# Reading the interface between a minibinder and lumazine synthase

The target is 6,7-dimethyl-8-ribityllumazine synthase from Chloroflexota, an enzyme of riboflavin biosynthesis. The site spans two helices and the strand between them. The binder has 67 residues and three helices.

Target sequence: MRLGKIIKGSRIGQDLRFAVVVAFFNEQITSKLLEGCIDGLVENGVKKDFITVVSVPGSLELGVVAKKMAGSYKYDAIICLGAVIKGETSHYDIVANWGAYSMTQAALDTGIPVILGYLTTENEEQAEARSGGSVGNKGYDAALTGIEMANLMKTLGNTER

Starting binder: MTLLERLFDLLREALAIADERYPDGDITNDEYDEAAAEVSAGSGLNEEEKIKFILVVGAFRSIFAPR

Structure prediction before any mutation:
Amino acid sequence: MRLGKIIKGSRIGQDLRFAVVVAFFNEQITSKLLEGCIDGLVENGVKKDFITVVSVPGSLELGVVAKKMAGSYKYDAIICLGAVIKGETSHYDIVANWGAYSMTQAALDTGIPVILGYLTTENEEQAEARSGGSVGNKGYDAALTGIEMANLMKTLGNTER
Amino acid sequence: MTLLERLFDLLREALAIADERYPDGDITNDEYDEAAAEVSAGSGLNEEEKIKFILVVGAFRSIFAPR
Repeated sequence: MRLGKIIKGSRIGQDLRFAVVVAFFNEQITSKLLEGCIDGLVENGVKKDFITVVSVPGSLELGVVAKKMAGSYKYDAIICLGAVIKGETSHYDIVANWGAYSMTQAALDTGIPVILGYLTTENEEQAEARSGGSVGNKGYDAALTGIEMANLMKTLGNTER
Repeated sequence: MTLLERLFDLLREALAIADERYPDGDITNDEYDEAAAEVSAGSGLNEEEKIKFILVVGAFRSIFAPR
């Protein structure tokens, strides 16, 4: 156990299987998150055949689909990709909070890592910066986290159900 | 208070520790993980709950720790 209870997993993606659930809403941003995510997985040894991509209409659907994919126990981790930009919907705060809650609860219910690779930003410029721009790519970061968490959970022995 | 609410409170505590310790800019993955480990160790969580906290920490890493 790392400094107590959390041991850091490796970034070796060989033999790991992933479901990547991507929201269609804000497709110009989420497609870049998806590209970054796939790059991060493949660059670290994940075979393309071991990556399942599922498109959903919006960020609210990410949690429901993530739970279904996690509950299949076919994947070592689930990666959710989406973007919610403040001002695009009158329910920005609800969507952002509810999405994160739903995706996190899916992980607690199944023991399968669910990675929140989505943006909740104030404007489109911030979203562009974090989807392959000056700040980096949150999809790529989510892929690295997904590999580390998948390996960590295998070390802990809780993913064999 | 639900377990998820309790784990979110612990995550917020970890973020507050990291922000105070590393005030100049975005925290790294290692700084985030370090703060989370400290909070987990002092939390009173049992072993099953600590594993669930690991899942919460991992879920939010990409949001709160860019690299």

At the start, binder helix 1 lies against the target's Tyr101, Thr104 and Leu108, while helix 3 crosses the strand at target Leu116 and reaches Lys138 and Glu148. All structures and binding effects here are computed, and none has been tested experimentally.

Each mutant is built on and compared with the reference, the best design so far. Edits always refer to the binder.

## 1. A37Y/K52L

When A37Y/K52L is introduced, the complex is predicted to be weaker. Ala37 in helix 2 has no stable contact, while Lys52 in helix 3 rests against target Leu108. Leucine might seem a natural partner there, but the mutant cannot be placed reliably, so neither edit can be singled out.

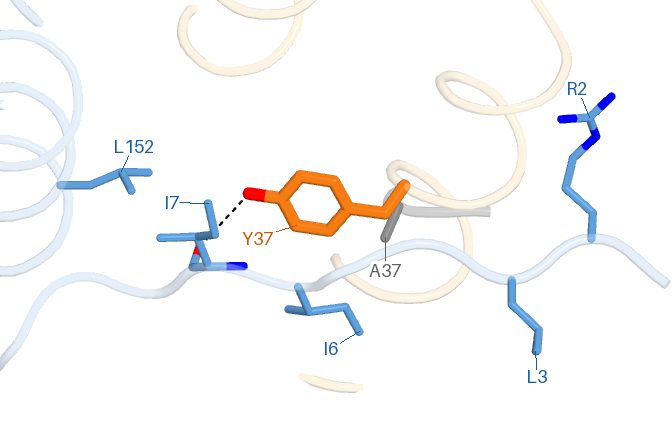
A37Y near target Leu3 and Ile6, with the old side chain gray, the new one orange and target residues blue. Throughout, dashed lines are the polar contacts of just the one model drawn; the text counts only contacts that most of the models share.

## 2. N29Q/D33Q/A37M

With N29Q/D33Q/A37M, the predicted affinity falls. All three sit in helix 2, where Asn29 grazes target Arg11 and Asp33 grazes target Lys8. Removing a negative charge near that lysine may hurt, though the mutant's position is too uncertain to tell.

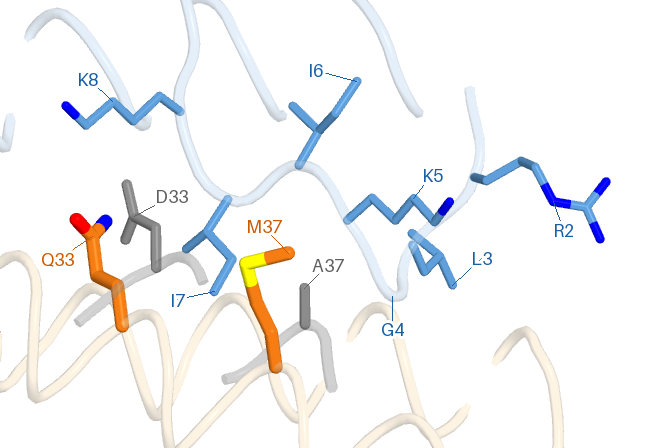
A37M and D33Q near target Ile6 and Lys8.

## 3. I51V/K52L

I51V/K52L is a predicted regression from the reference. Valine shortens a side chain that only brushes target Met153, and leucine again replaces the lysine beside target Leu108. No reliable arrangement emerges. K52L has now featured in two setbacks, although never alone.

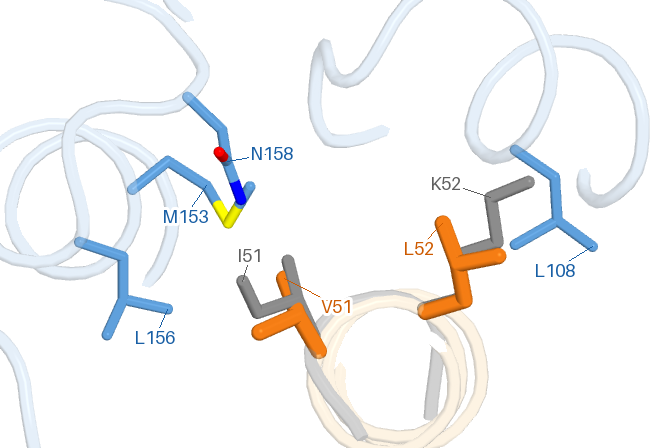
I51V and K52L near target Leu108 and Met153.

## 4. D33E/S40K/L55W

Given D33E/S40K/L55W, the model expects greatly diminished binding. Asp33 and Ser40 are peripheral, but Leu55 nestles among target Ala107, Leu108, Gly111, Pro113 and Met153. Tryptophan is plausibly too large for this hollow, an inference made without a trustworthy model of the complex.

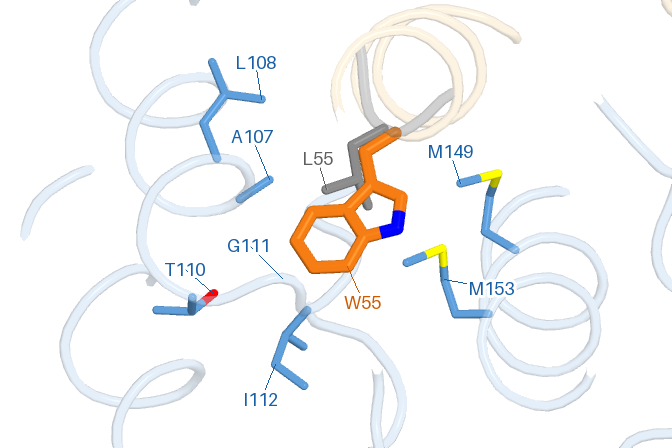
L55W, laid onto the earlier design's pose, among target Ala107, Leu108, Gly111 and Met153.

## 5. I54V/I63W

The I54V/I63W mutant is expected to fall short of the reference. Ile54 contacts target Ile6 and Met149, whereas valine meets Leu156 instead. Trp63 keeps the contact with target Leu116 and adds Tyr118 and Thr120. That wider reach may not repay what is lost at position 54.

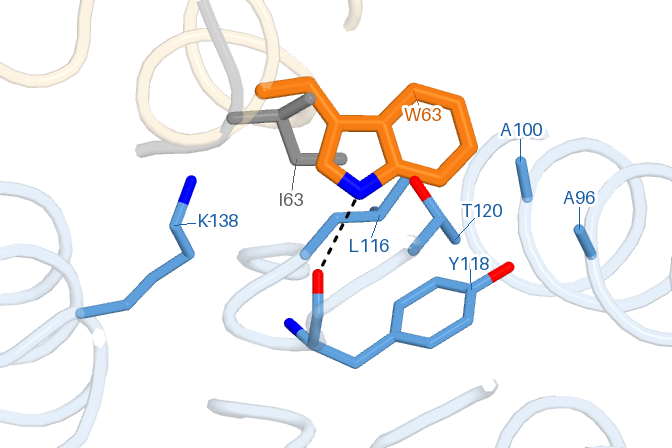
I63W beside target Leu116, Tyr118 and Thr120.

## 6. I51Y/F60V/P66Y

When I51Y/F60V/P66Y is introduced, predicted binding is about the same. Tyr51 settles against target Met153 and Leu156, but Val60 only skims Thr104 and Leu116, which Phe60 covers along with Ala100. Tyr66, like the proline, makes little contact. Gains and losses may cancel, and the starting design remains the reference.

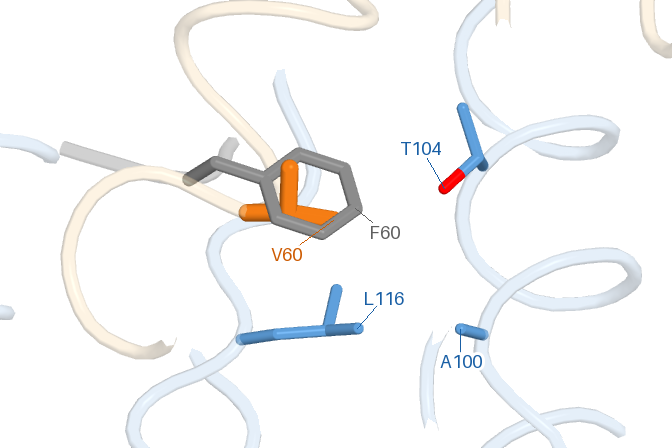
F60V facing target Ala100, Thr104 and Leu116.

## 7. K52Y/F60N/P66N

With K52Y/F60N/P66N, the computed affinity drops. Asparagine puts a polar amide where Phe60 covers a largely nonpolar target patch, which is probably costly. Positions 52 and 66 change too, however, and the mutant has no dependable placement.

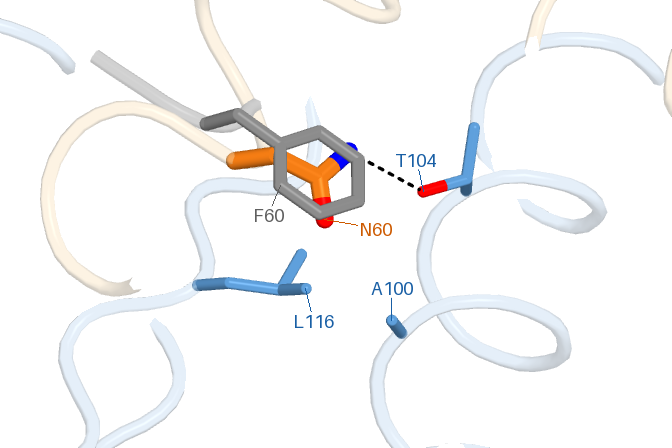
F60N facing target Ala100, Thr104 and Leu116.

## 8. S40M/R67P

S40M/R67P is a predicted improvement and becomes the reference. Neither original residue holds a stable contact. Met40 now brushes target Leu3, and Pro67 rests on target Asp141, perhaps steadying the binder's tail. The gain comes although Leu55 loses target Leu108 and Arg61 loses its salt bridge to target Glu148.

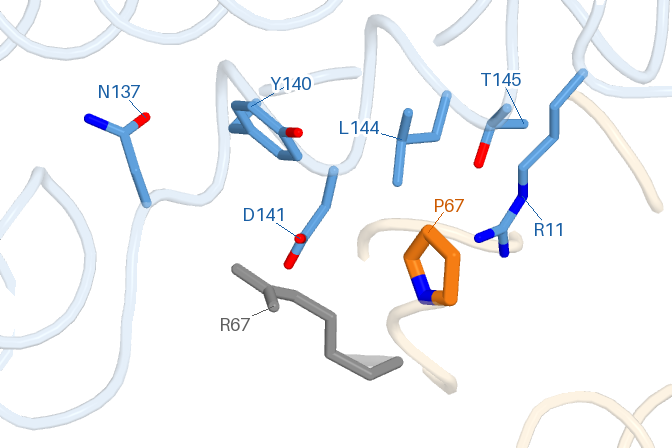
R67P near target Asp141 and Leu144.

## 9. F64H/P67M

Given F64H/P67M, the model expects diminished binding. Position 64 has no lasting contact before or after. Met67 gives up proline's seat on target Asp141 and merely grazes Arg130, consistent with a looser tail. Binder Arg61 regains its salt bridge but also approaches the like-charged target Lys8.

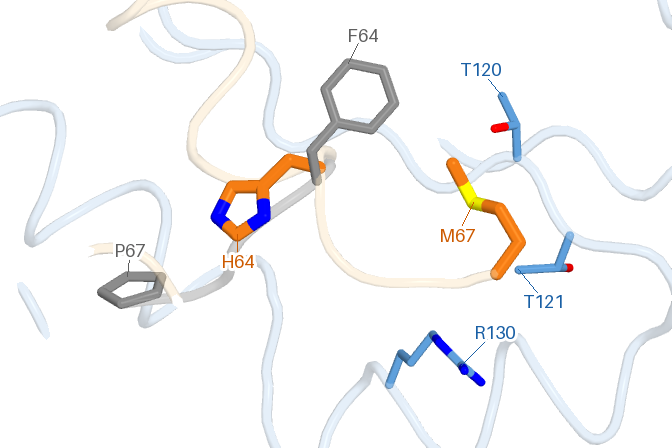
P67M and F64H near target Thr120 and Arg130, with the old binder laid onto the new pose.

## 10. L4Y/L7I/A59I

The L4Y/L7I/A59I mutant is expected to fall far short of the reference. Leu4 and Leu7 hold helix 1 against target Leu108, and Ala59 makes a backbone hydrogen bond with target Leu116. A branched side chain could obstruct so close an approach, but no reliable complex is available to separate the edits.

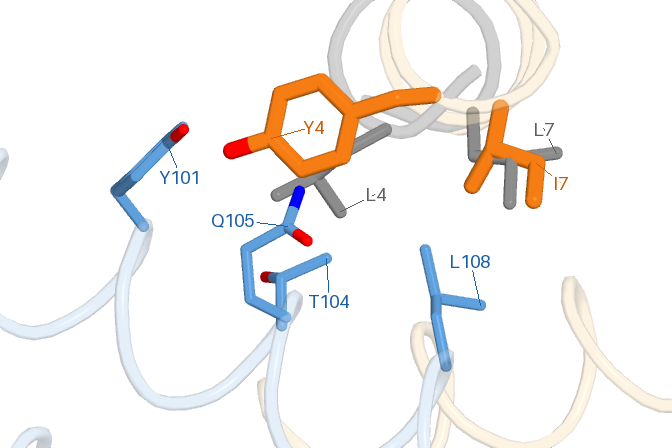
L4Y and L7I near target Tyr101, Thr104, Gln105 and Leu108.

## 11. R12F/A36G

When R12F/A36G is introduced, the modeled complex is weaker. Neither position holds the target before or after, and binder Leu55 and Arg61 even recover earlier contacts. The interface does not explain this result, though glycine may destabilize helix 2.

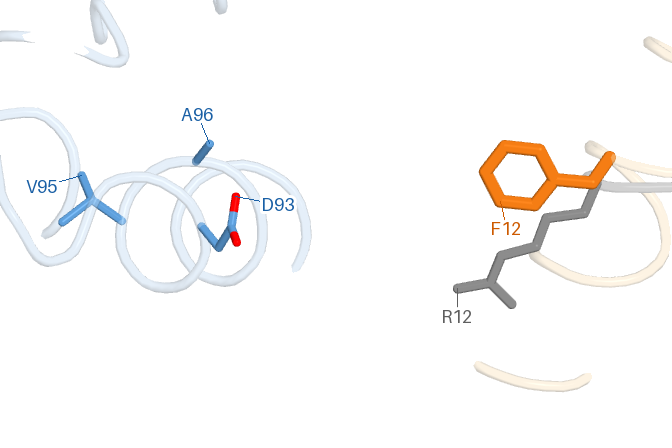
R12F near target Asp93, Val95 and Ala96.

## 12. R61K/P66S

With R61K/P66S, the predicted affinity rises sharply, and this mutant becomes the reference. Arg61 only skims target Thr145 and Met149, whereas Lys61 forms a salt bridge with Glu148. Ser66 hydrogen-bonds to target Lys138, which proline only grazes. Binder Ala37 and Met40 also reach target Ile6. Both edits supply a suitable polar partner, so either or both may be responsible.

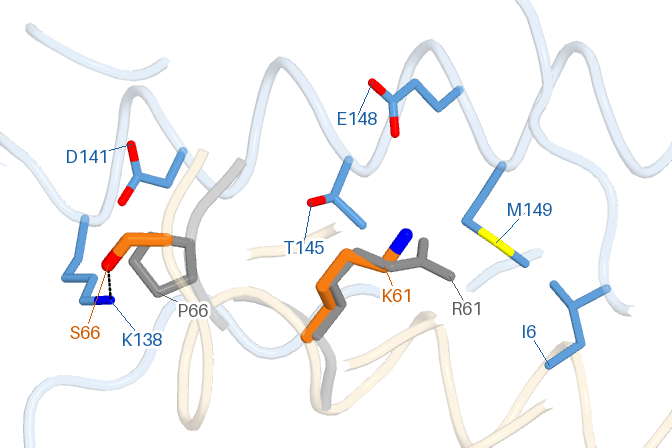
R61K and P66S with target Glu148 and Lys138.

## 13. G58D/A59L/P67R

G58D/A59L/P67R is predicted to be a large regression. Gly58 lies near target Ile115, Thr145 and Met149, an unpromising place for a charge. Leu59 adds bulk at the backbone hydrogen bond, and Arg67 removes the proline that rests on target Asp141. Any could contribute, as the mutant's placement is unresolved.

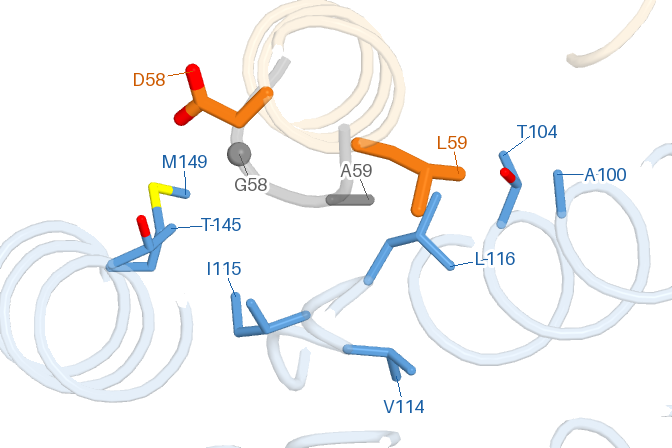
A59L and G58D near target Ile115, Leu116 and Met149.

## 14. A59F/F64Y/A65V

Given A59F/F64Y/A65V, the model expects much poorer binding and finds no convincing arrangement. Phe64 has no stable contact, while Ala65 makes a backbone hydrogen bond to target Lys138. Isoleucine, leucine and phenylalanine at position 59 have each accompanied a large loss, suggesting little room beside the target strand.

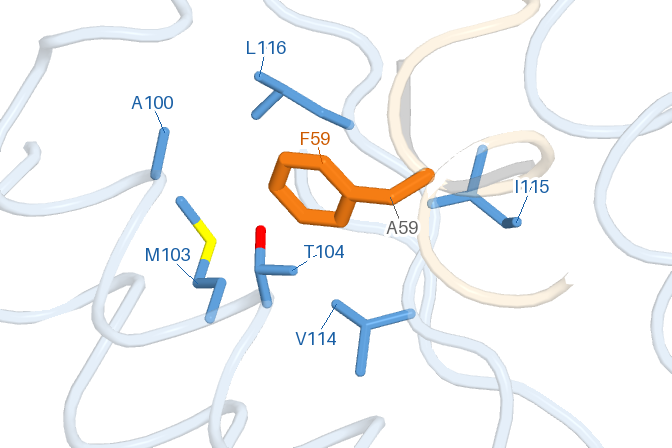
A59F near target Thr104, Val114 and Leu116.

## 15. K50V/I51W/K52M

The K50V/I51W/K52M mutant is expected to bind far less well than the reference. Valine cannot make Lys50's hydrogen bond to the backbone of target Leu3. Position 51 moves from target Leu3 to Leu156, while Met52 keeps target Leu108. Binder Ala37 also loses target Ile6, so a loosened hold on the target's N-terminal segment may be the cost.

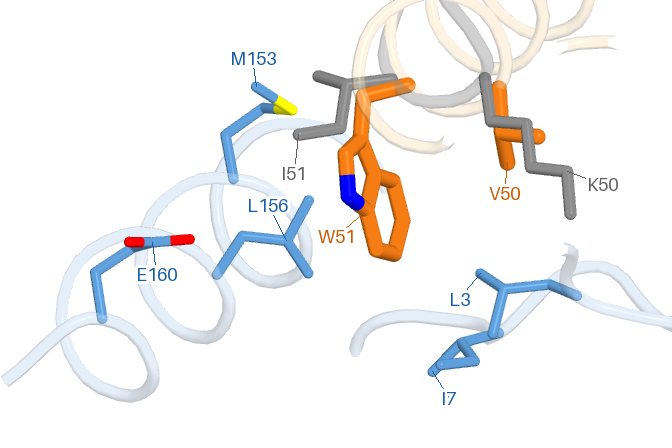
I51W and K50V near target Leu3, Met153 and Leu156.

## 16. F8L/N29F/I54L

When F8L/N29F/I54L is introduced, the complex is predicted to be tighter, making this the reference. Leu54 fits against target Ile6 and Leu152, which isoleucine only brushes, so its shape may suit this nonpolar surface better. Phe29 lightly reaches beyond target Arg11 to the helix bearing Asp141. Leu8 keeps target Tyr101 but loses Thr104, and binder Asp33 gains a salt bridge to target Lys8.

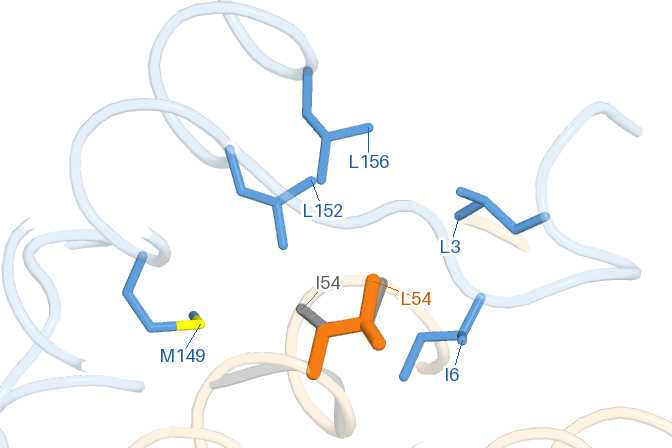
I54L among target Ile6, Met149 and Leu152.

## 17. L8F/E47V/F60Y

With L8F/E47V/F60Y, the computed affinity falls steeply. Phe8 adds target Val95 and Thr104. Tyr60 keeps phenylalanine's contacts, adds target Ile94 and hydrogen-bonds to the Val95 backbone. Val47 loses glutamate's faint contact with the target's N-terminus, and binder Leu54 loses target Ile6. These changes hardly explain so large a drop, although burying a hydroxyl can be costly.

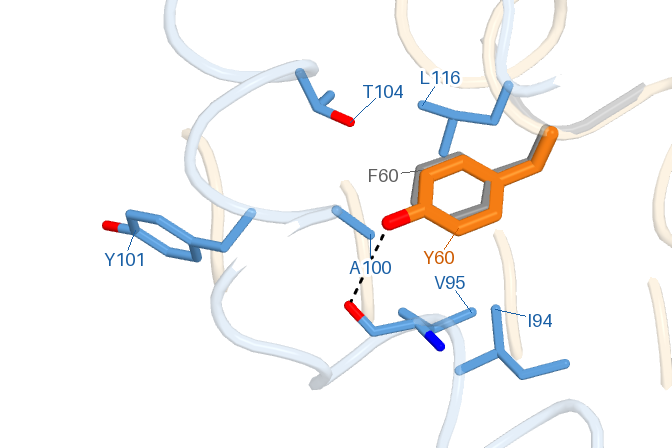
F60Y near target Ile94, Val95, Ala100 and Leu116.

## 18. L10H/D19R/S62P

L10H/D19R/S62P is a predicted improvement and is carried forward as the reference. His10 and Arg19 have no stable contacts, and Asp19's hydrogen bond to target Tyr92 is gone. Pro62 gives up serine's hydrogen bonds to target Asp141, Ala142 and Thr145, but fits against those residues and Ile115 while keeping the backbone bond to Lys138. A snug, rigid ring may outweigh those losses and that of binder Asp33's salt bridge, though its effect is not isolated.

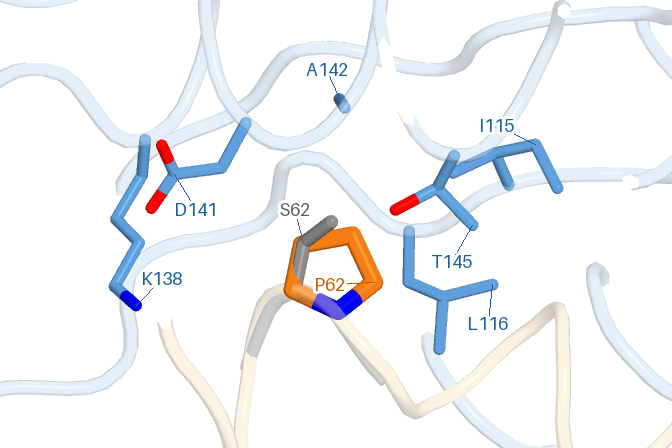
S62P among target Ile115, Asp141, Ala142 and Thr145.

## 19. F29L/E34R/M40P

Given F29L/E34R/M40P, the model expects diminished binding. Phe29 now rests on target Asp141, whereas leucine only grazes Arg11. Arg34 brushes target Ile6, and Pro40 meets Met1 but may distort helix 2. Binder Pro62, Ser66 and Pro67 each lose a contact, suggesting that the tail sits less securely.

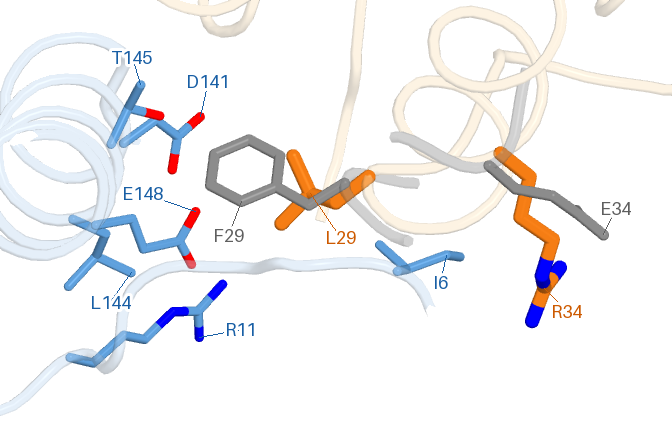
F29L and E34R near target Ile6, Arg11 and Asp141.

## The final design

The best design is mutant 18, which carries F8L/L10H/D19R/N29F/S40M/I54L/R61K/S62P/P66S/R67P. It is predicted to bind far better than the start, and its interface is modeled with confidence.

Final binder: MTLLERLLDHLREALAIARERYPDGDITFDEYDEAAAEVMAGSGLNEEEKIKFLLVVGAFKPIFASP

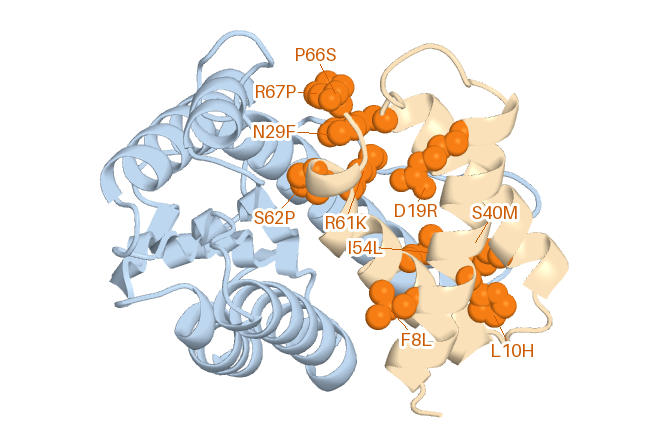
The whole final complex, with the target pale blue, the binder pale orange and side chains that differ from the start as orange spheres.

## What this target wants from a binder

The predictions favor a closely fitted nonpolar core. Binder Leu4 and Leu7 cover target Leu108, Leu55 fills the hollow by target Pro113, and Ile51 and Leu54 meet target Met153 and Leu152. Phe60 and Ile63 cover target Leu116, whose backbone pairs with that of the small Ala59.

Around this core, they favor Lys61 opposite target Glu148, Asp30 opposite target Lys8, and a small hydrogen-bonding Ser66 beside target Lys138. The rings of Phe29, Pro62 and Pro67 suit the target helix around Asp141.

They disfavor bulk at binder positions 55 and 59, charge at 58, polar groups at 60, and replacing Lys50 or Lys52 with nonpolar residues. Because every mutant combines edits, each of these preferences remains an inference.